Engineer: The target is an FeS cluster biogenesis domain-containing protein: MIADNIIIMMCITDEATGIIQEMQKEMTPDLYLTLFSGGVGCGAPVIKLEMKPALEDDIIENISGFEIRIRPAIMKFLPDAEILVEDTFWGKKLKVKTVYGCR

The starting minibinder is: SKAAERRLFRRVRRALRRENRKWYRANGYSKKERKVLRRLFRKGWRQTKKLIREDGIEDVREAVAKEAPLIHRFFAQHLAALRAEAAQ

Folding the sequences together gives this model.
């Protein structure tokens, strides 16, 4: 996987930045911002960003000023991905939009 | 298929209503409060279907497990806001 090229092409919207900062304010020990597969949809992993325990093989990158851990298995799905906010009836939530699977 | 998706959503909706009733009971919500929350669930059902579709979930138990906490958090927040308004 070409990690440096992939991470350069990934972005976080201004609105998502605020939510990520709120997630980090809990200062829960041993939990880190992590990109991971939350399941499979439309033939590709559904990528999520959540506070998760670290795994030894995590890849650590700085994305838009945030230190983010990445499960290696999903690295290939991150080119041109965007971390944004989805407004739902049930509230605002983070969404990781990739060029794969359900857009 | 469309038929399979319709079956999934019918089963998820029914299961979420059951989980909601457990939630109302566990939190001691009044009859008036439960009426408000049932209306909110009805209003938000289209969004719940959208979220399940976006996550590619095809299993009823998985859909309920992912959606119920989001809905129940919203219920608690909404009632807290109404109670705060009534106290003023």
């Amino acid at each position: 996987m070409i990690a440096d090229n992939i991470i350069i092409m990934m972005c976080i919207t201004d609105e998502a930045t605020g939510i990520i900062q709120e997630m980090q304010k809990e200062m829960t020990p041993d939990l880190y911002l992590t990109l991971f597969s939350g399941g499979v949809g439309c033939g590709a992993p559904v990528i999520k960003l959540e506070m998760k325990p670290a795994l030894e093989d995590d890849i650590i990158e700085n994305i838009s000023g945030f230190e983010i851990r990445i499960r290696p298995a999903i690295m290939k799905f991150l080119p041109d991905a965007e971390i944004l906010v989805e407004d739902t009836f049930w509230g605002k939530k983070l969404k990781v939009k990739t060029v794969y699977g359900c857009r | 298929s469309k038929a399979a998706e319709r079956r999934l959503f019918r089963r998820v909706r029914r299961a979420l209503r059951r989980e909601n009733r457990k939630w109302y009971r566990a939190n001691g919500y009044s009859k008036k409060e439960r009426k408000v929350l049932r209306r909110l669930f009805r209003k938000g059902w289209r969004q719940t279907k959208k979220l399940i579709r976006e996550d590619g979930i095809e299993d009823v138990r998985e859909a309920v497990a992912k959606e119920a906490p989001l809905i129940h958090r919203f219920f608690a927040q909404h009632l807290a806001a109404l109670r705060a308004e009534a106290a003023q």

Analyst: All structures and binding effects here are computed, not measured.

Engineer: Do the binder mutations Gly44→Asp and Lys66→Phe make it better or worse?

Analyst: Worse, by prediction, so the starting design remains our template. Gly44, in helix 2, grazes target Phe89 and Trp90, while Lys66 has no stable partner. The mutant cannot be placed reliably, but aspartate may crowd those rings.

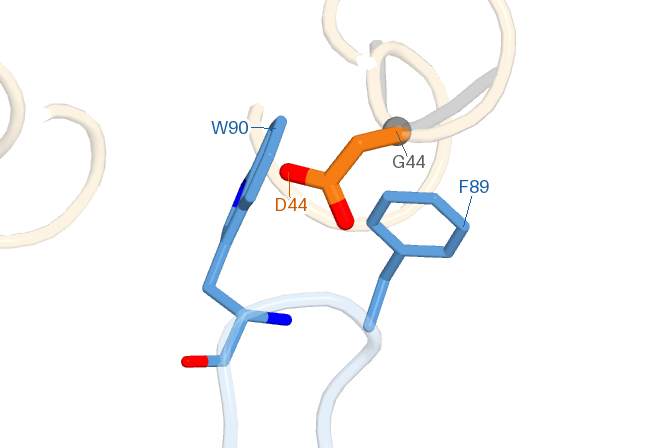
Gly44→Asp overlaid on the template's pose, with the old residue gray, the new orange, and target Phe89 and Trp90 blue. These views use one predicted model apiece and draw its polar contacts as dashes; the text follows the consensus of the predictions, so the two can differ.

Engineer: Do Leu40→Arg, Phe41→Leu, Glu54→Ala and Leu70→Ile push affinity up or down?

Analyst: Far down in the prediction, with no dependable pose. Alanine removes a like charge near target Glu86, but the other mutations all border target Trp90, where disturbed packing may outweigh that relief.

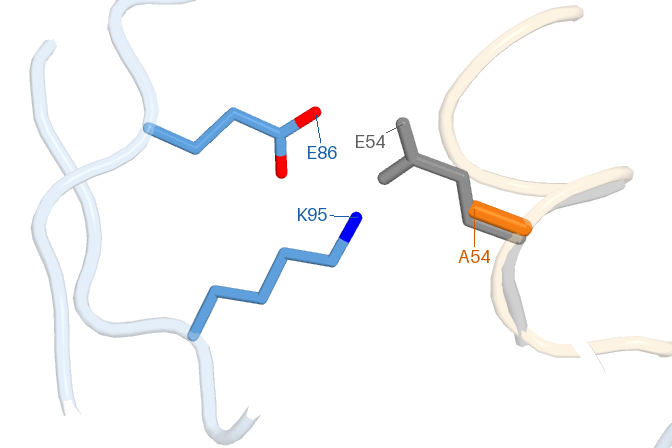
Glu54→Ala overlaid on the template's pose, with target Glu86 and Lys95.

Engineer: Where does Glu54→His with Phe74→Ile stand against the template?

Analyst: Far behind in predicted binding. Phe74, in helix 3, rests against target Phe89 and Trp90. Isoleucine may fit those rings poorly, though the mutant's placement is uncertain and histidine could share the blame.

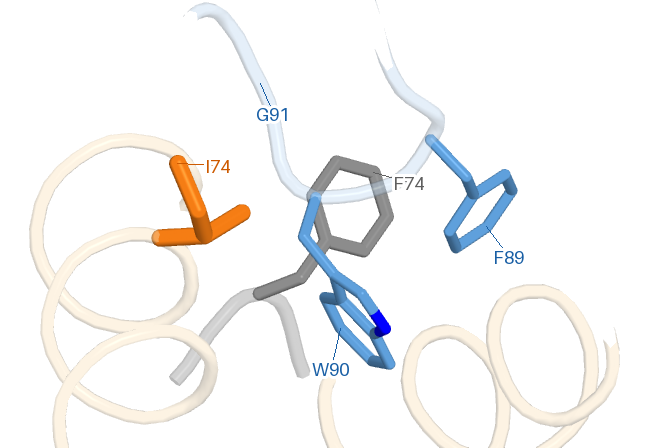
Phe74→Ile with target Phe89, Trp90 and Gly91.

Engineer: Are Gln47→Phe and Ile71→Trp predicted to strengthen or weaken binding?

Analyst: Predicted to weaken it. Gln47 lies against target Thr88 and Phe89, hydrogen-bonding to the latter's backbone, and Ile71 meets target Trp90. No clear pose emerges, but phenylalanine cannot make that bond, and tryptophan may be too bulky.

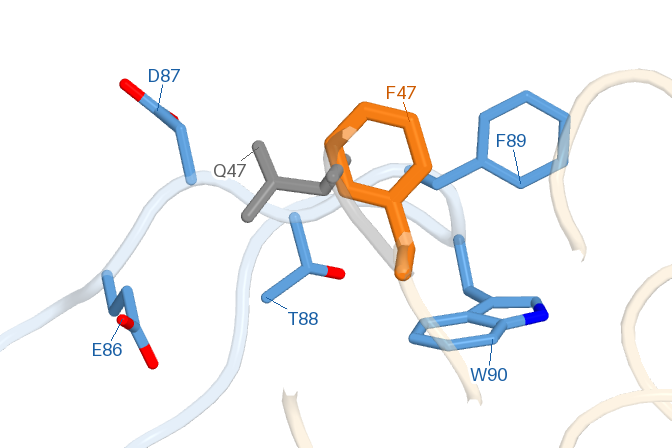
Gln47→Phe with target Glu86 through Trp90.

Engineer: Do Leu51→Lys and Phe74→Leu make a better or a worse binder?

Analyst: A much worse one, as modelled, with no settled pose. Leu51 only skims target Glu86, Thr88, Trp90 and Lys93. Lysine might repel that Lys93, while leucine at 74 gives up aromatic packing.

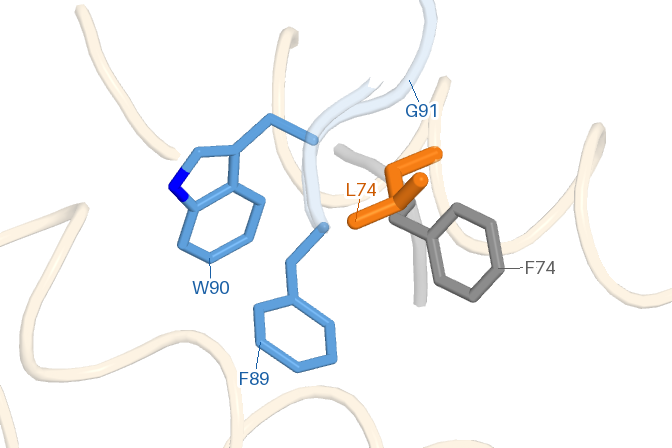
Phe74→Leu with target Phe89, Trp90 and Gly91.

Engineer: Does affinity rise or fall with Gly44→Thr, Leu51→Asn, Arg53→Asn and Ile71→Met?

Analyst: Predicted affinity falls sharply. Arg53 has no lasting contact, but the other positions adjoin target Trp90. Threonine or methionine could crowd it, though without a trustworthy pose the cause stays open.

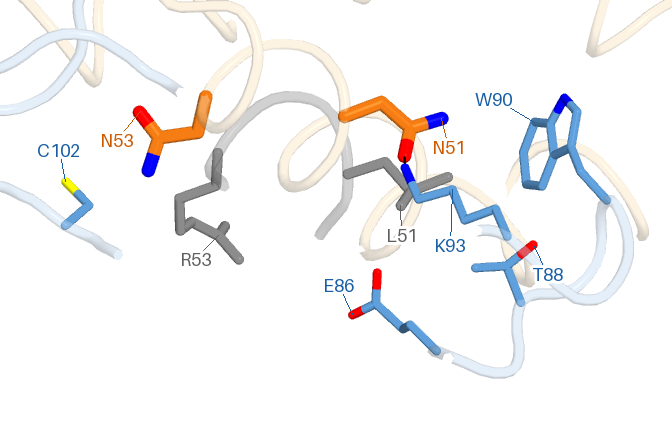
Leu51→Asn and Arg53→Asn with target Glu86, Thr88, Trp90, Lys93 and Cys102.

Engineer: Where does a mutant with Leu40→Phe, Gln47→Glu, Leu51→His and Ile71→Val stand?

Analyst: Ahead in predicted binding, so it becomes the template. Glu47 loses the hydrogen bond to target Phe89 but extends its packing to Trp90, and His51 settles against target Lys93. Phe40 still only brushes the target's rings, and Val71 keeps the Trp90 contact.

Elsewhere, Gly44's backbone now hydrogen-bonds to target Trp90, and Glu54 escapes target Glu86 and bonds backbone to backbone with target Gly39. The gain may reflect this overall reseating; no single mutation can be credited.

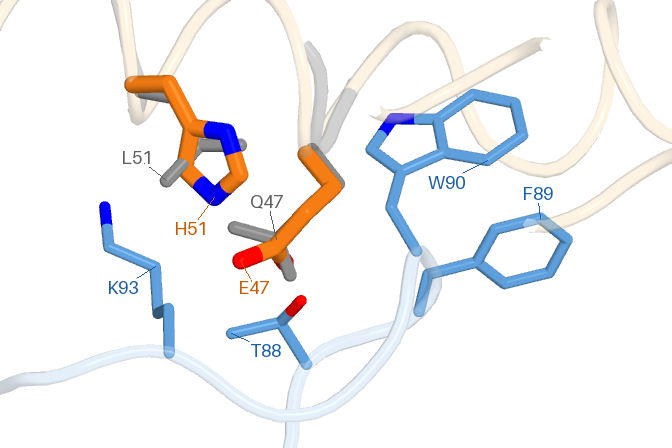
Gln47→Glu and Leu51→His with target Thr88, Phe89, Trp90 and Lys93, the old binder overlaid on the new pose.

Engineer: Should Lys43→Val and Phe74→Tyr strengthen or weaken binding?

Analyst: They are expected to weaken it greatly, leaving the pose unresolved. Both original residues lean on target Phe89. Valine lacks lysine's reach, and tyrosine may push a hydroxyl into nonpolar surroundings.

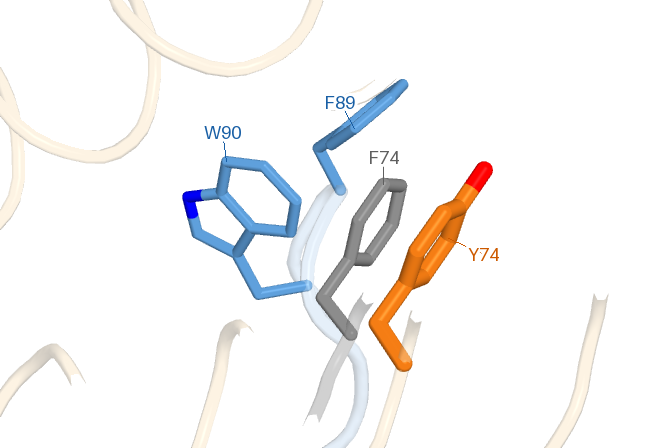
Phe74→Tyr with target Phe89 and Trp90.

Engineer: Is the binder better or worse with Glu47→Ile and Val71→Met?

Analyst: Far worse, by prediction. Ile47 keeps target Phe89 but loses Thr88 and Trp90, while Met71 still meets Trp90. Despite new packing by His51 and Phe75, the backbone bonds of Gly44 and Glu54 vanish, and Glu54 again nears target Glu86. The earlier reseating appears undone.

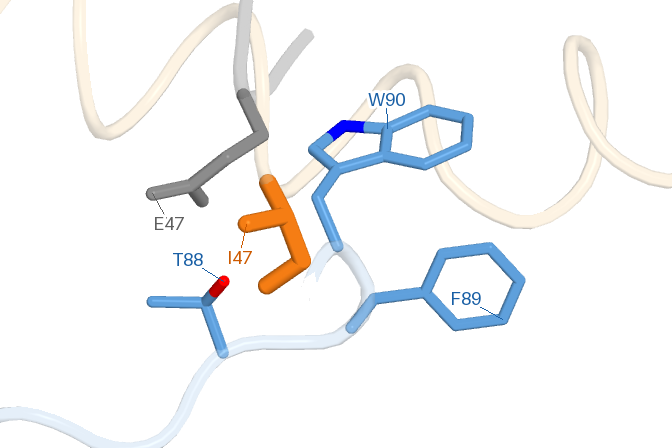
Glu47→Ile with target Thr88, Phe89 and Trp90.

Engineer: Do Glu47→Pro and Gly56→Ser move affinity up or down?

Analyst: Far down, as computed, with no credible pose. Proline probably distorts helix 2 where Glu47 meets target Thr88 through Trp90. Serine may also disturb the binder loop near target Gly38 and Gly39.

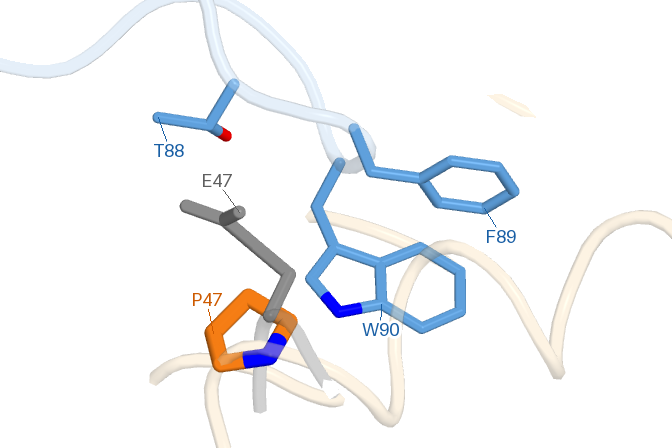
Glu47→Pro overlaid on the template's pose, with target Thr88, Phe89 and Trp90.

Engineer: How does Leu70→Ile with Gln77→Arg compare with the template?

Analyst: It is predicted to be ahead and becomes the template. Ile70 nestles against target Trp90, which leucine only grazed, and Arg77 just reaches it where glutamine had no steady partner. Helix 3 plausibly encloses that ring better.

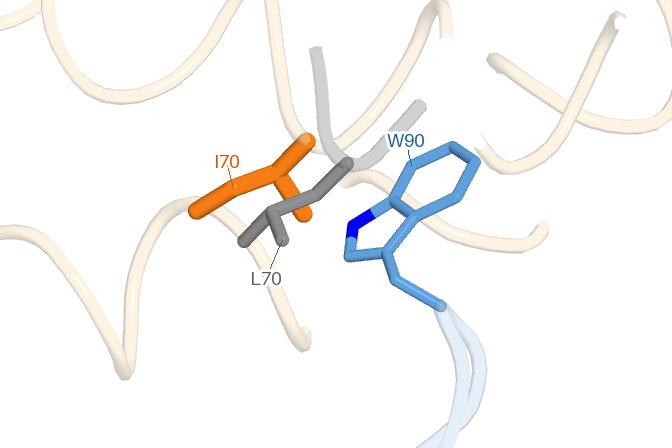
Leu70→Ile with target Trp90.

Engineer: Would Lys32→Ala, Lys43→Leu, His51→Met and Phe74→Gly strengthen or weaken binding?

Analyst: Predicted binding weakens greatly. Position 32 stays off the interface, Leu43 retains target Phe89, and Met51 adds target Thr88 and Trp90. Gly74 sheds most of its packing, though Phe40 and Phe75 close on Trp90. Perhaps more costly, Lys50 loses its salt bridge to target Glu86, and Glu54 its hold on target Gly39 and Val46.

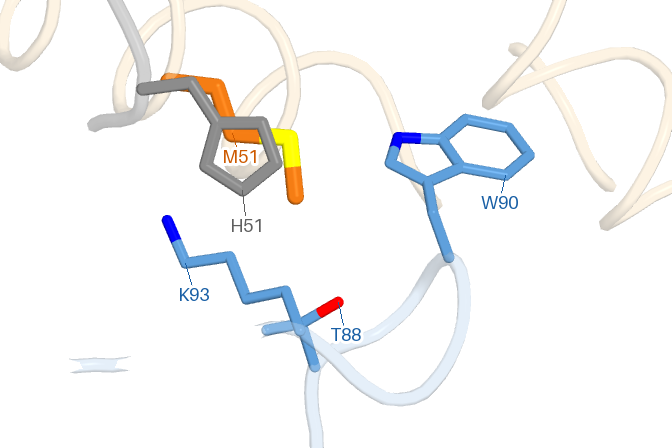
His51→Met with target Thr88, Trp90 and Lys93.

Engineer: Do just Lys32→Ala and Phe74→Gly give a better or a worse binder?

Analyst: A worse one in the prediction, though less severely. Phe40 and Phe75 again close on target Trp90 as position 74 lets go, and Arg77 bonds to its backbone. Lys50 and Glu54 keep their contacts, suggesting that Leu43, Met51 or both caused the previous extra loss.

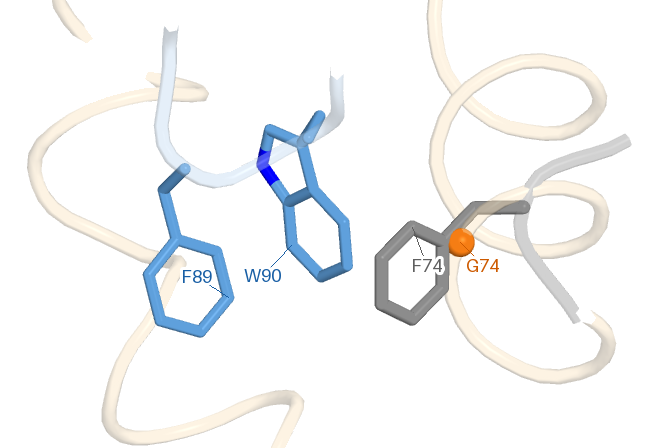
Phe74→Gly with target Phe89 and Trp90.

Engineer: Which way do Glu67→Gln and Phe75→Met push affinity?

Analyst: Steeply down, as modelled, with no reliable placement. Glu67 has no regular partner and Phe75 only skims target Trp90, so the contacts don't explain a drop this large.

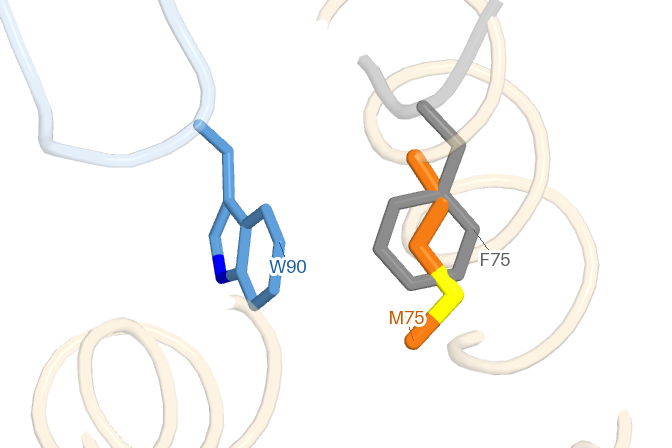
Phe75→Met with target Trp90.

Engineer: Where does Glu67→Gln with Phe74→Gly stand?

Analyst: Ahead in predicted binding, making it the template. Gly74 gives up its packing against target Phe89 and Trp90, but Phe40 and Phe75 move onto Trp90, and His51 onto target Thr88. Gln67 still has no stable contact. Each mutation lost with other partners, so the benefit seems to depend on context, in a way the contacts don't settle.

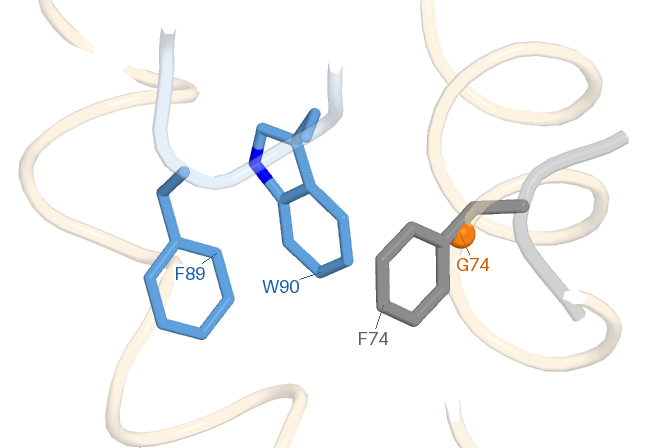
Phe74→Gly beside target Phe89 and Trp90.

Engineer: Are Gly44→Phe, Gly56→Asn, Val71→Met and Phe75→Val expected to strengthen or weaken binding?

Analyst: Expected to weaken it greatly. Gly44's backbone bonds to target Trp90, which Val71 and Phe75 flank. The mutant has no convincing pose, but redistributing so much bulk probably spoils that pocket.

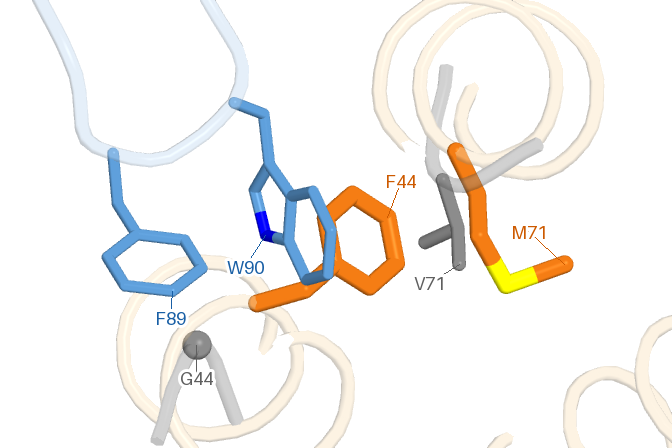
Gly44→Phe and Val71→Met overlaid on the template's pose, with target Phe89 and Trp90.

Engineer: Do Gly44→Phe and Arg77→Leu make the binder better or worse?

Analyst: Much worse, by prediction, and its position is uncertain. Leucine cannot replace arginine's hydrogen bond to the backbone of target Trp90, and a ring at 44 may take the space Trp90 needs.

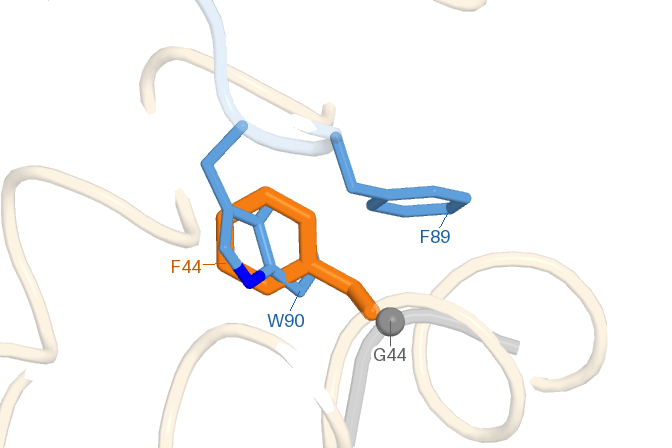
Gly44→Phe overlaid on the template's pose, with target Phe89 and Trp90.

Engineer: Do Phe41→Val, Gly56→Asn, Ile70→Lys and Phe75→Leu send affinity up or down?

Analyst: Far down, as computed. Asn56 gains packing against target Gly38 and Gly39, His78 engages target Phe89, and Leu75 still meets target Trp90. However, positions 40, 41 and 70 all loosen around Trp90, which apparently matters more.

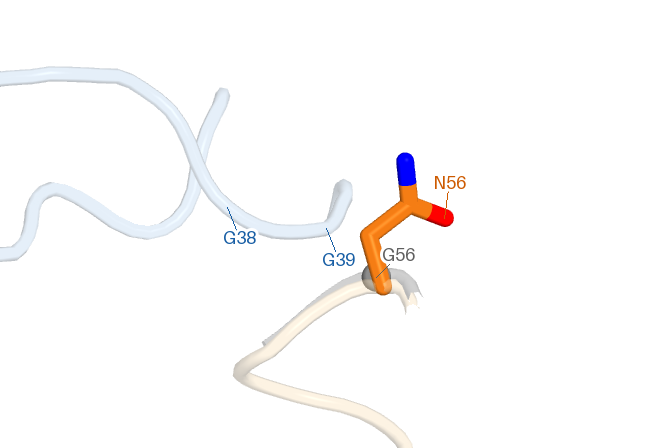
Gly56→Asn with target Gly38 and Gly39.

Engineer: Where do Phe41→Glu, Glu47→Arg, Glu54→Tyr and Arg77→Gly leave the binder?

Analyst: Far behind the template in predicted binding, without a firm pose. Phe41, Glu47 and Arg77 all engage target Trp90, and Glu54 forms a salt bridge with target Lys93. Putting charge at 41 and removing that bridge could both hurt.

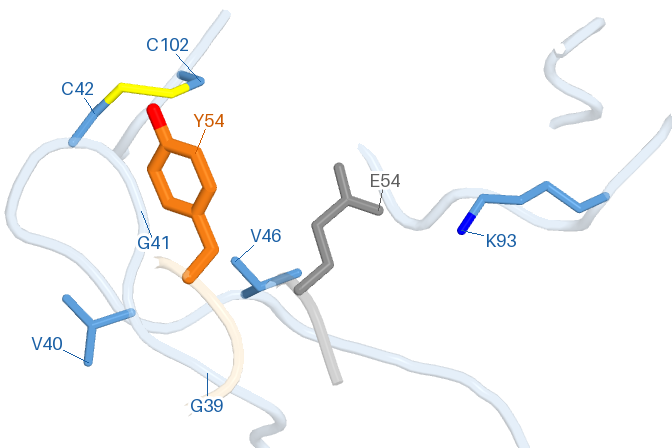
Glu54→Tyr overlaid on the template's pose, with target residues including Gly39, Val46 and Lys93.

Engineer: Which design is best overall?

Analyst: The current template, predicted to bind far better than the start. It carries Leu40→Phe, Gln47→Glu, Leu51→His, Glu67→Gln, Leu70→Ile, Ile71→Val, Phe74→Gly and Gln77→Arg, and its interface is modelled with confidence: SKAAERRLFRRVRRALRRENRKWYRANGYSKKERKVLRRFFRKGWRETKKHIREDGIEDVREAVAKQAPIVHRGFARHLAALRAEAAQ

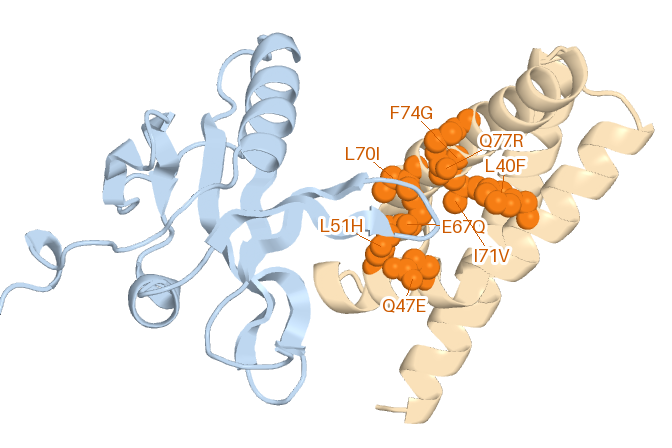
The final complex, with the target pale blue, the binder pale orange and side chains that differ from the start as orange spheres.

Engineer: What does this target want from a binder?

Analyst: The predictions favor a snug pocket for the target's loop residues Phe89 and Trp90. The binder lines it with aromatic rings at 40, 41 and 75, branched nonpolar side chains at 70 and 71, and the long side chains of Lys43 and Glu47. Gly44's backbone, Thr48 and Arg77 supply hydrogen bonds.

Around the pocket they favor complementary charges, pairing binder Lys50, Glu54, Asp55 and Lys66 with target Glu86, Lys93, Lys48 and Glu50, respectively. Binder His51 lies against target Thr88 and Lys93.

They appear to disfavor anything larger than glycine at 44, proline or bulky nonpolar residues at 47, charge at 41 or 70, methionine at 71 and losing the ring at 75. At 74 they accept phenylalanine or, alongside Gln67, glycine. Because the mutations came in groups, each of these preferences is an inference.